Scientist: The target is a PAAR domain-containing protein: MPGTVLHTGTIASCPHGGILTVVKTTSPRVSVSYMPVAVLTDQGLVAGCAFTLPDGKPQPCVTTRWIAAATRIRVNGQPVLINPVTALCLSAEQIPGGPPIIAASQSRVMGT

The starting antibody Fv, numbered sequentially along each chain, is: VH: QVQLQQSGPDVVRPGVSVKISCKGSGYTFTNNFMHWVKQSHAKSLEWIGVIRPSKGKTKYNQKFKGKAAITVDKSSSTAYLELARLTSEDSAIYYCASEDYRNGDVYWGQGTSVTVSS VL: DIVLTQSPATLSVTPGDSVSLSCRASQTVHMELHWYQQKSHESPRLLIKYASKLASGIPSRFSGSGSGTDFTLSINSVETEDFGMYFCQQNYRNPYTFGAGTKLELK

Computed backbone of the complex, before any changes:
């Protein structure tokens, strides 16, 4: 399956229903569907996760760690994130709570 | 390579208890949750409960409280399911399952048949 | 308890057919819905985790979709080794629950 480029408008979540937002850490230079393209160094923020471990201990997801990205496509020297992405959703204590779930993204050239 | 080896089948009389073992290997035993699942027939899988081996903390399906007791022996990397006061309704295959909650991987034992016979 | 309703109960197919299996939850489980295969005399085998992520070692002809309450397992071009039982399972709320399964069998 060809990879889908991630960007700041990508619809994503943690596995527990928290909303994942891609936040750029550098000035954007490349866009998909008028949204800046996500790179390996960008931050994933998770809001609204209420995850608990099987024993009932709370462990909500708050951030992501991006592990693998495109090998041949770079923006500002950083690899571009392409779905399927290898990543983890992490608690405030940096404990993994499962992978992010990326909804299918639309990519198109927008004319005016 | 994760492996879960369960104890062999049991045929027992009503009213007694049985204790099933599940020995884990190929992973750090205390990093995963250990679950137990009952299968009465091909379409009936029921979650019994779970233990966190590092802490010994358990959670049970309310249906199995008073019937099932889950324990671990960390030194032998072995989890146990004890079933009390057996009836014919307890006849089933019992599985242990090791869950790595951080990536969602789940590995299953081969199952242990318990037959309650009068 | 969250009830998972699978349909159909039985699917009779010929190798090479593409099929879809349904799982509906009585309340939202978000993405905490997983799919298992169980062949005769075997333990369950994880196929799909978190609704759509292919488990390690599972052929790409298997895929999953859905979120919340409606979920689908798809098999593109069924092979003879695919016959058996398929279960959905949720781990969002205690007690964790399984569907009653769909039997995939040779027509």
């Amino acid at each position: 399956m060809p990879g889908t480029v991630l960007h700041t408008g990508t619809i994503a979540s943690c596995p527990h229903g928290g909303i994942l937002t891609v936040v750029k850490t550098t000035s954007p230079r490349v866009s998909v569907s008028y949204m800046p393209v996500a790179v390996l160094t960008d931050q994933g923020l998770v809001a609204g996760c209420a995850f608990t471990l099987p024993d009932g201990k709370p462990q909500p997801c708050v951030t992501t760690r991006w592990i693998a990205a495109a090998t041949r496509i770079r923006v500002n020297g950083q690899p571009v994130l392409i779905n399927p992405v290898t990543a983890l959703c992490l608690s405030a204590e940096q404990i993994p709570g499962g992978p992010p779930i990326i909804a299918a993204s639309q990519s198109r050239v927008m004319g005016t | 390579q994760v492996q879960l080896q369960q104890s062999g089948p049991d045929v027992v009389r009503p009213g007694v208890s049985v204790k099933i073992s599940c020995k884990g290997s190929g992973y750090t035993f205390t990093n995963n949750f250990m679950h137990w699942v009952k299968q009465s027939h091909a379409k009936s899988l029921e979650w019994i409960g779970v233990i966190r081996p590092s802490k010994g903390k358990t959670k049970y399906n309310q249906k199995f409280k008073g019937k099932a007791a889950i324990t671990v022996d960390k030194s032998s990397s072995t989890a146990y399911l004890e079933l009390a006061r057996l009836t014919s309704e307890d006849s089933a295959i019992y599985y242990c399952a090791s869950e790595d909650y951080r990536n969602g991987d789940v590995y299953w034992g081969q199952g242990t048949s318990v037959t309650v016979s009068s | 308890d969250i009830v998972l309703t699978q349909s159909p109960a039985t699917l009779s197919v010929t190798p090479g057919d593409s099929v879809s299996l349904s799982c509906r939850a009585s309340q939202t489980v978000h993405m905490e819905l997983h799919w298992y295969q169980q062949k005769s005399h075997e333990s369950p085998r994880l196929l799909i985790k978190y609704a759509s992520k292919l488990a390690s070692g599972i052929p790409s002809r298997f895929s999953g979709s859905g979120s919340g309450t409606d979920f689908t397992l798809s098999i593109n071009s069924v092979e003879t080794e695919d016959f058996g039982m398929y279960f959905c399972q949720q781990n969002y709320r205690n007690p964790y629950t399984f569907g009653a399964g769909t039997k995939l069998e040779l027509k």

Colleague: All structures and binding outcomes here are computed predictions, not measurements.

Scientist: What happens to binding with heavy F33K plus light H30R, Y50A and Y96V?

Colleague: Predicted binding falls sharply. Heavy F33 originally rests against target L53, P54 and D55. Light H30 meets target H16 and G17, light Y50 meets target P15 and P99, and light Y96 meets target P54. The variant has no reliable pose. Losing four rings probably strips away packing, but no single swap can be blamed.

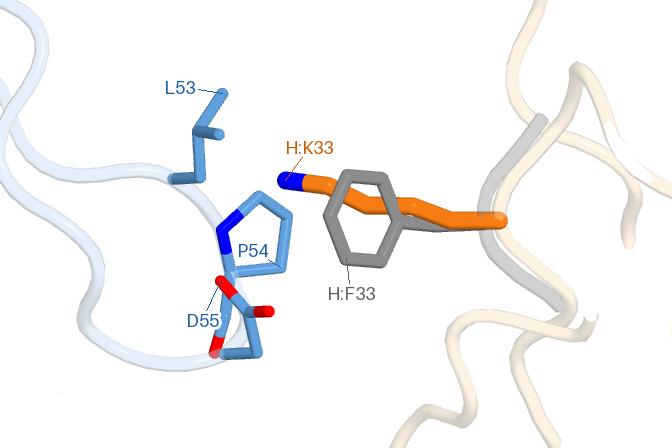
Heavy F33K, overlaid on the earlier pose, with the old side chain gray, the new one orange and target L53, P54 and D55 blue. These views use one predicted model apiece and draw its polar contacts as dashes; only those that persist from model to model count as bonds in the text.

Scientist: How does heavy R52P rank against the running best?

Colleague: Far below the starting design, in the prediction. The arginine forms a salt bridge with target D55, and with proline the antibody cannot be placed confidently. Proline removes the charge and may also distort the loop.

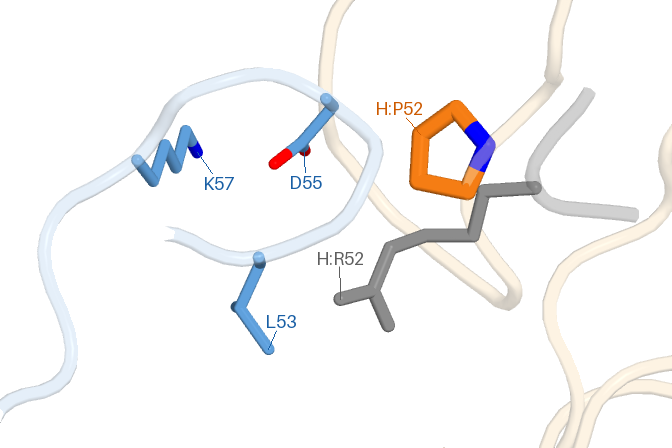
Heavy R52P beside target L53, D55 and K57.

Scientist: Does heavy K57N make the association less stable?

Colleague: Yes, the modelled association is much less stable. The lysine lies against target D55 and hydrogen-bonds to its backbone. Asparagine yields no dependable pose, perhaps because it lacks the reach and positive charge that suit this acidic spot.

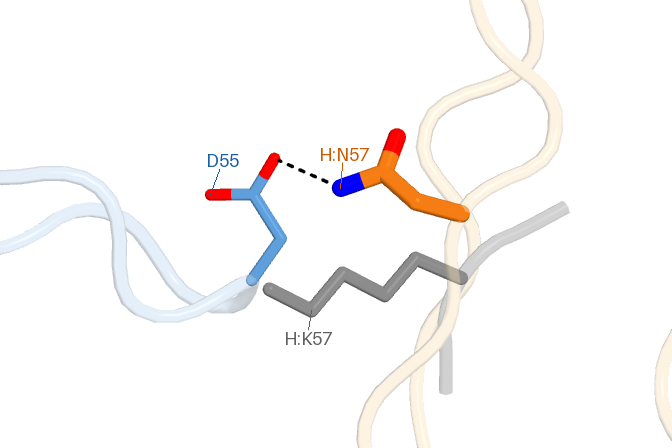
Heavy K57N beside target D55.

Scientist: Should we expect heavy E99D to improve the binder?

Colleague: Yes, improvement is expected, and this becomes the running best. Both glutamate and aspartate only graze target P54. The swap shortens the side chain and keeps its charge, but the contacts don't explain the gain.

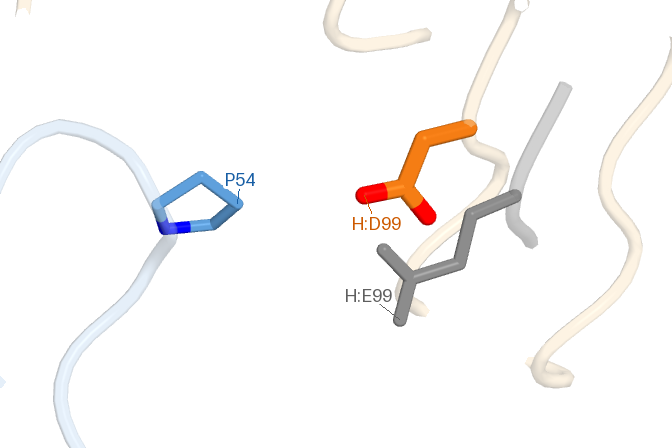
Heavy E99D near target P54.

Scientist: What do heavy R52Q, K57Q, D99R and Y101L do to binding?

Colleague: Computed binding drops steeply. The swaps replace two positive partners of target D55, reverse a charge near target P54 and remove a ring from target L53. No trustworthy pose emerges, and their effects can't be separated.

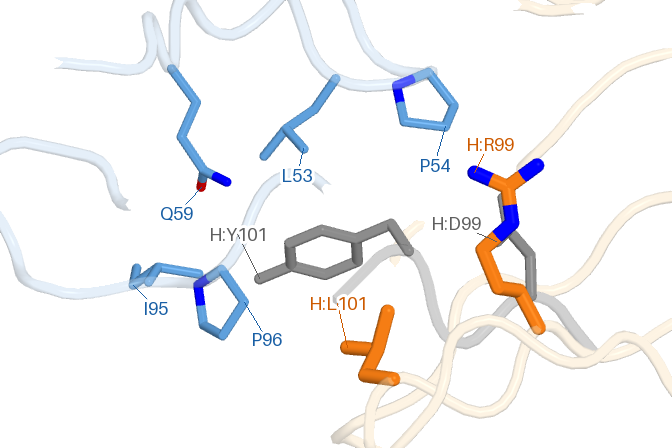
Heavy Y101L and D99R, overlaid on the earlier pose, with target L53, P54, Q59, I95 and P96.

Scientist: Where does heavy R102Y rank?

Colleague: It is predicted below the running best. Either side chain sits against target P96, so the contacts leave the decline unexplained. Arginine's charge or flexibility may matter.

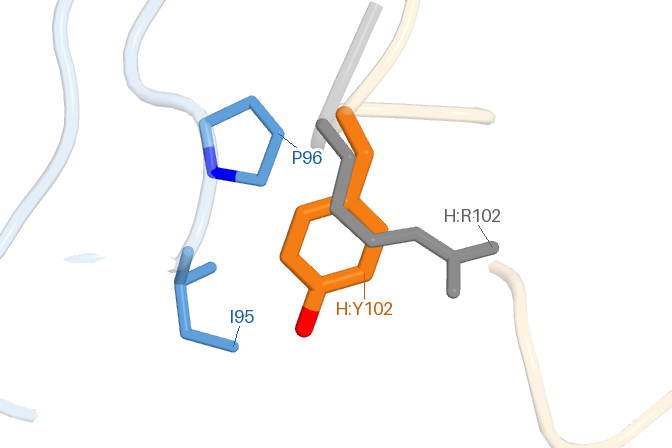
Heavy R102Y beside target I95 and P96.

Scientist: Does heavy K57R destabilize the complex?

Colleague: No, predicted stability is about the same, so lysine stays. Arginine still lies against target D55, trading the backbone hydrogen bond for a salt bridge. Given the asparagine result, a long, positive side chain seems to be what counts.

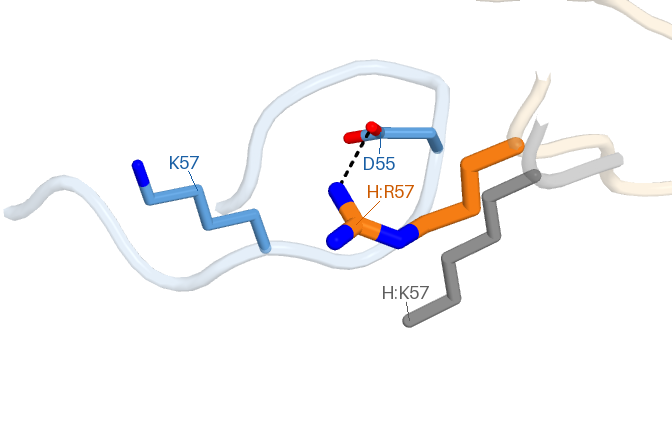
Heavy K57R with target D55 and K57.

Scientist: With heavy D99 in place, should heavy R52P help?

Colleague: No, expect a large decline. Arginine bridges to target D55, despite sitting near the like charge of target K57, whereas proline hardly reaches D55. Heavy K57 also loses its hydrogen bond and packing there, suggesting that proline disturbs the surrounding loop.

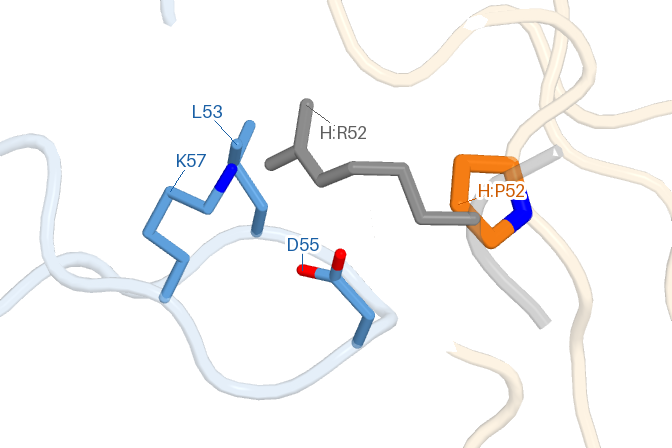
Heavy R52P with target L53, D55 and K57.

Scientist: How does binding respond to heavy F33I and V50Y with light H30Y and K53L?

Colleague: It is predicted to weaken greatly. Beforehand, heavy F33 and V50 both meet target P54, light H30 meets target H16 and G17, and light K53 meets target P99. Reshaping the pocket around target P54 could be responsible, but the pose is uncertain and no swap is isolated.

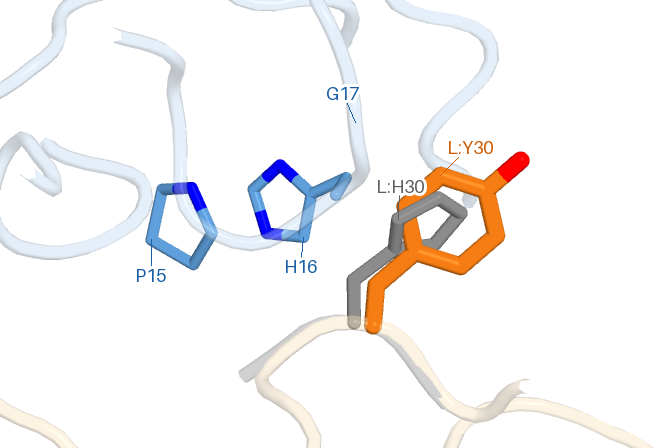
Light H30Y, overlaid on the earlier pose, with target P15, H16 and G17.

Scientist: How does light Y96R compare with the running best?

Colleague: They come out level in the prediction, so tyrosine stays. In this background it only brushes target P54, while arginine packs against it. Light E32 also gains contact with target F51, and light Y92 with target H16 and F51, yet the added contact brings no clear benefit.

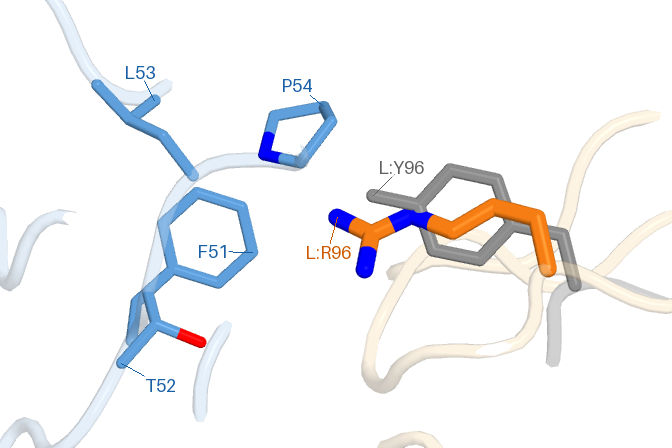
Light Y96R beside target F51, T52, L53 and P54.

Scientist: Is the association less stable with heavy R102H plus light H30Y, E32K and Y92L?

Colleague: No, modelled stability hardly moves, and the variant isn't kept. Heavy H102 still meets target P96, and light Y30 still meets target H16 and G17. Light E32K gives up a hydrogen bond to target H16 but lies against both it and P15. Light Y92L loses a faint touch on target H16. Gains and losses might be cancelling.

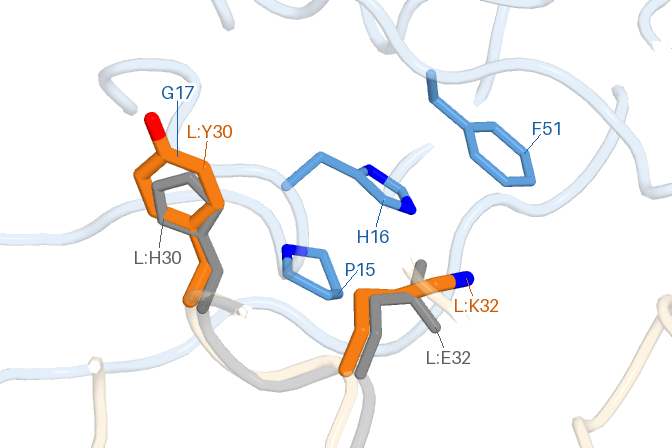
Light E32K and H30Y with target P15, H16, G17 and F51.

Scientist: Would light Y96N improve the binder?

Colleague: No, expect no meaningful change, so the running best stands. Asparagine loses tyrosine's marginal contact with target P54, while light N94 gains a hydrogen bond to that proline's backbone. Light position 96 appears fairly tolerant.

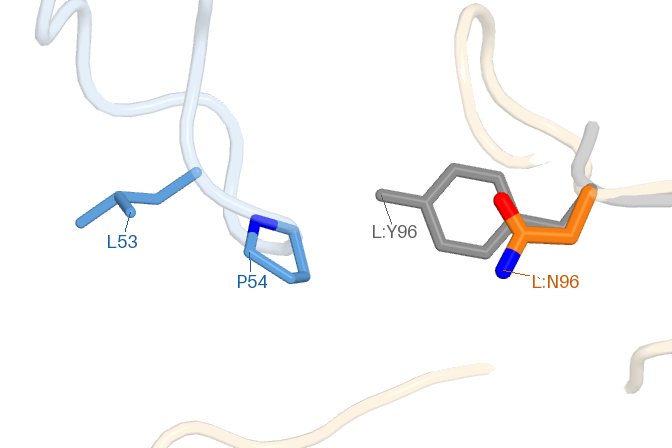
Light Y96N near target L53 and P54.

Scientist: What happens to binding with heavy V50H?

Colleague: Predicted binding decreases greatly. Valine offers target P54 a small, nonpolar surface. Histidine gives no convincing pose, plausibly because it is too bulky or polar for that space.

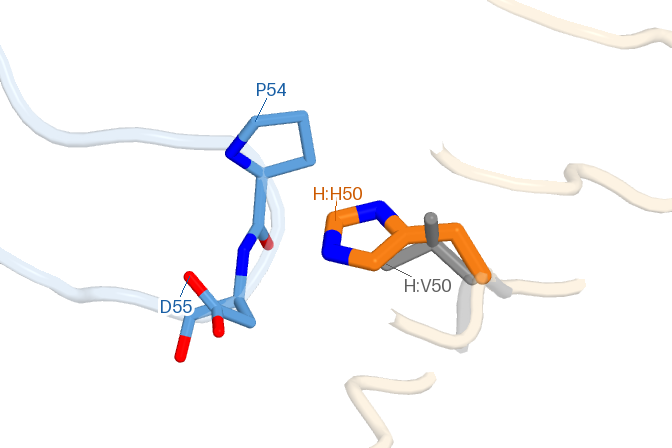
Heavy V50H, overlaid on the earlier pose, with target P54 and D55.

Scientist: Where should heavy Y101D be ranked?

Colleague: Below the running best, as computed. Both residues contact target L53, but a small, charged carboxylate is probably a poorer partner for leucine than a broad aromatic ring.

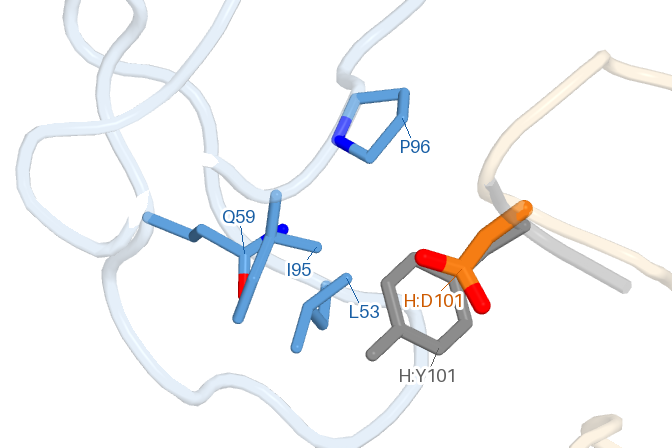
Heavy Y101D among target L53, Q59, I95 and P96.

Scientist: Does heavy K59Y loosen the association?

Colleague: Yes, it is predicted to be far less stable. Lysine rests against target D55, and tyrosine leaves the pose unresolved. Losing a positive charge beside that aspartate may hurt, as may the ring's bulk.

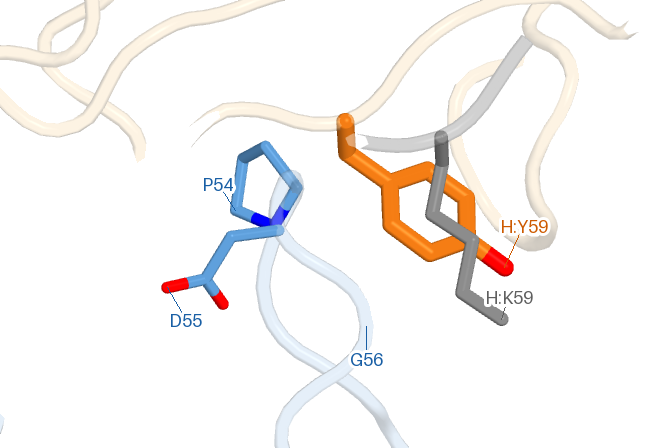
Heavy K59Y beside target P54, D55 and G56.

Scientist: If we introduce light M31H, should the binder improve?

Colleague: Yes, a gain is expected, and it joins heavy E99D in the running best. Both residues pack against target P15 and I101 and make the same backbone-to-backbone hydrogen bond with P15. The ring may fit more snugly, though the unchanged contacts can't establish that.

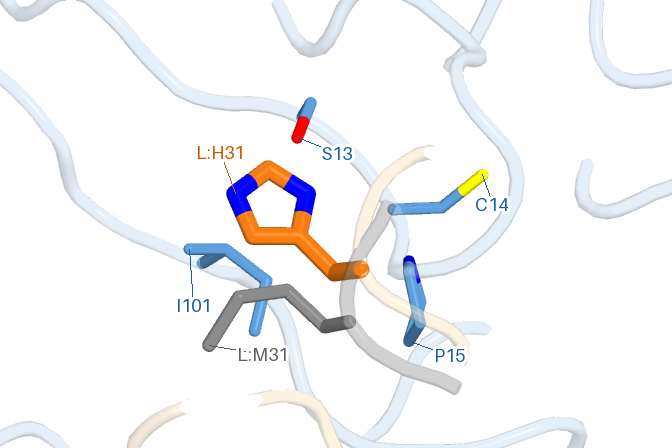
Light M31H with target S13, C14, P15 and I101.

Scientist: On that background, what does heavy K57R do to binding?

Colleague: Modelled binding stays put, and the swap isn't adopted. Arginine remains against target D55 but loses the backbone hydrogen bond, this time without a salt bridge. That hydrogen bond therefore looks dispensable.

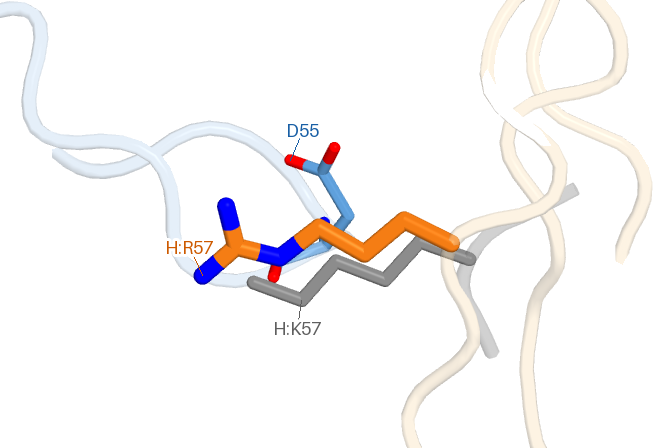
Heavy K57R beside target D55.

Scientist: How does a variant with heavy K57R and N103Y plus light E32K and N94T rank?

Colleague: It is predicted above the running best and replaces it. Heavy N103 has no lasting target contact, whereas tyrosine lies against target L88 and P96. Light K32 keeps target H16 and adds P15, and light T94 grazes target P54, where asparagine has no steady contact. Heavy R57 trades the backbone hydrogen bond for a salt bridge with target D55, while heavy R52 loses its own. Heavy Y101 also gains target F51, and heavy R102 gains target I95.

Since heavy K57R alone changes little, the new nonpolar packing of heavy Y103 is a plausible contributor, but credit belongs to the combination.

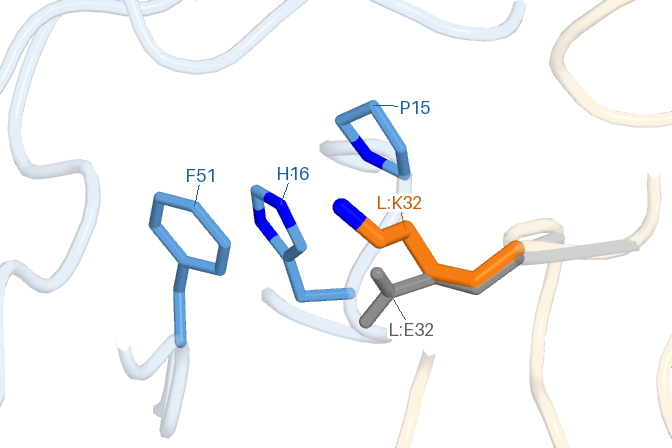
Light E32K with target P15, H16 and F51.

Scientist: Which design is best overall?

Colleague: That one, carrying heavy K57R, E99D and N103Y with light M31H, E32K and N94T. It is predicted to bind far better than the start, with a confidently modelled interface: VH: QVQLQQSGPDVVRPGVSVKISCKGSGYTFTNNFMHWVKQSHAKSLEWIGVIRPSKGRTKYNQKFKGKAAITVDKSSSTAYLELARLTSEDSAIYYCASDDYRYGDVYWGQGTSVTVSS VL: DIVLTQSPATLSVTPGDSVSLSCRASQTVHHKLHWYQQKSHESPRLLIKYASKLASGIPSRFSGSGSGTDFTLSINSVETEDFGMYFCQQNYRTPYTFGAGTKLELK

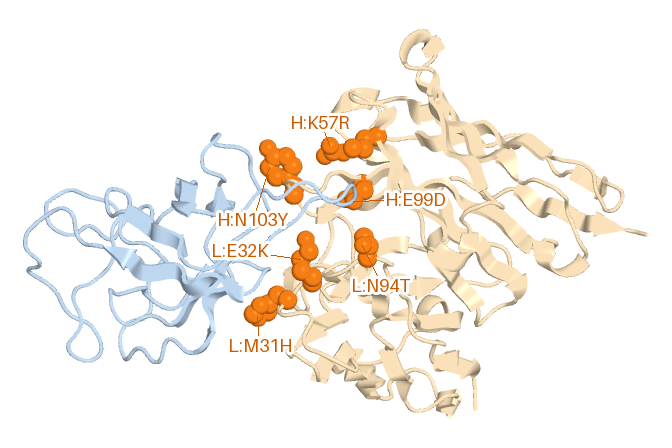
The final complex, with the target pale blue, the binder pale orange and side chains that differ from the start as orange spheres.

Scientist: What does this target want from a binder?

Colleague: The predictions favor long, positive side chains around target D55: arginine at heavy 52, lysine or arginine at heavy 57, and lysine at heavy 59. Target P54 sits against heavy F33, H35 and V50, the last apparently needing to stay small and nonpolar. Heavy Y101, R102 and Y103 cover the nonpolar target residues F51, L53, L88, I95 and P96, and aspartate is preferred to glutamate at heavy 99.

Light H30, H31 and K32 cover the target stretch from P15 to G17, with histidine favored over methionine at light 31. Light Y50 and K53 meet target P99, while light 96 accepts quite different side chains.

The predictions argue against proline at heavy 52, asparagine at heavy 57, tyrosine at heavy 59 or 102, histidine at heavy 50, aspartate at heavy 101, and removing several interface rings together. Extra contacts alone don't guarantee better predicted binding.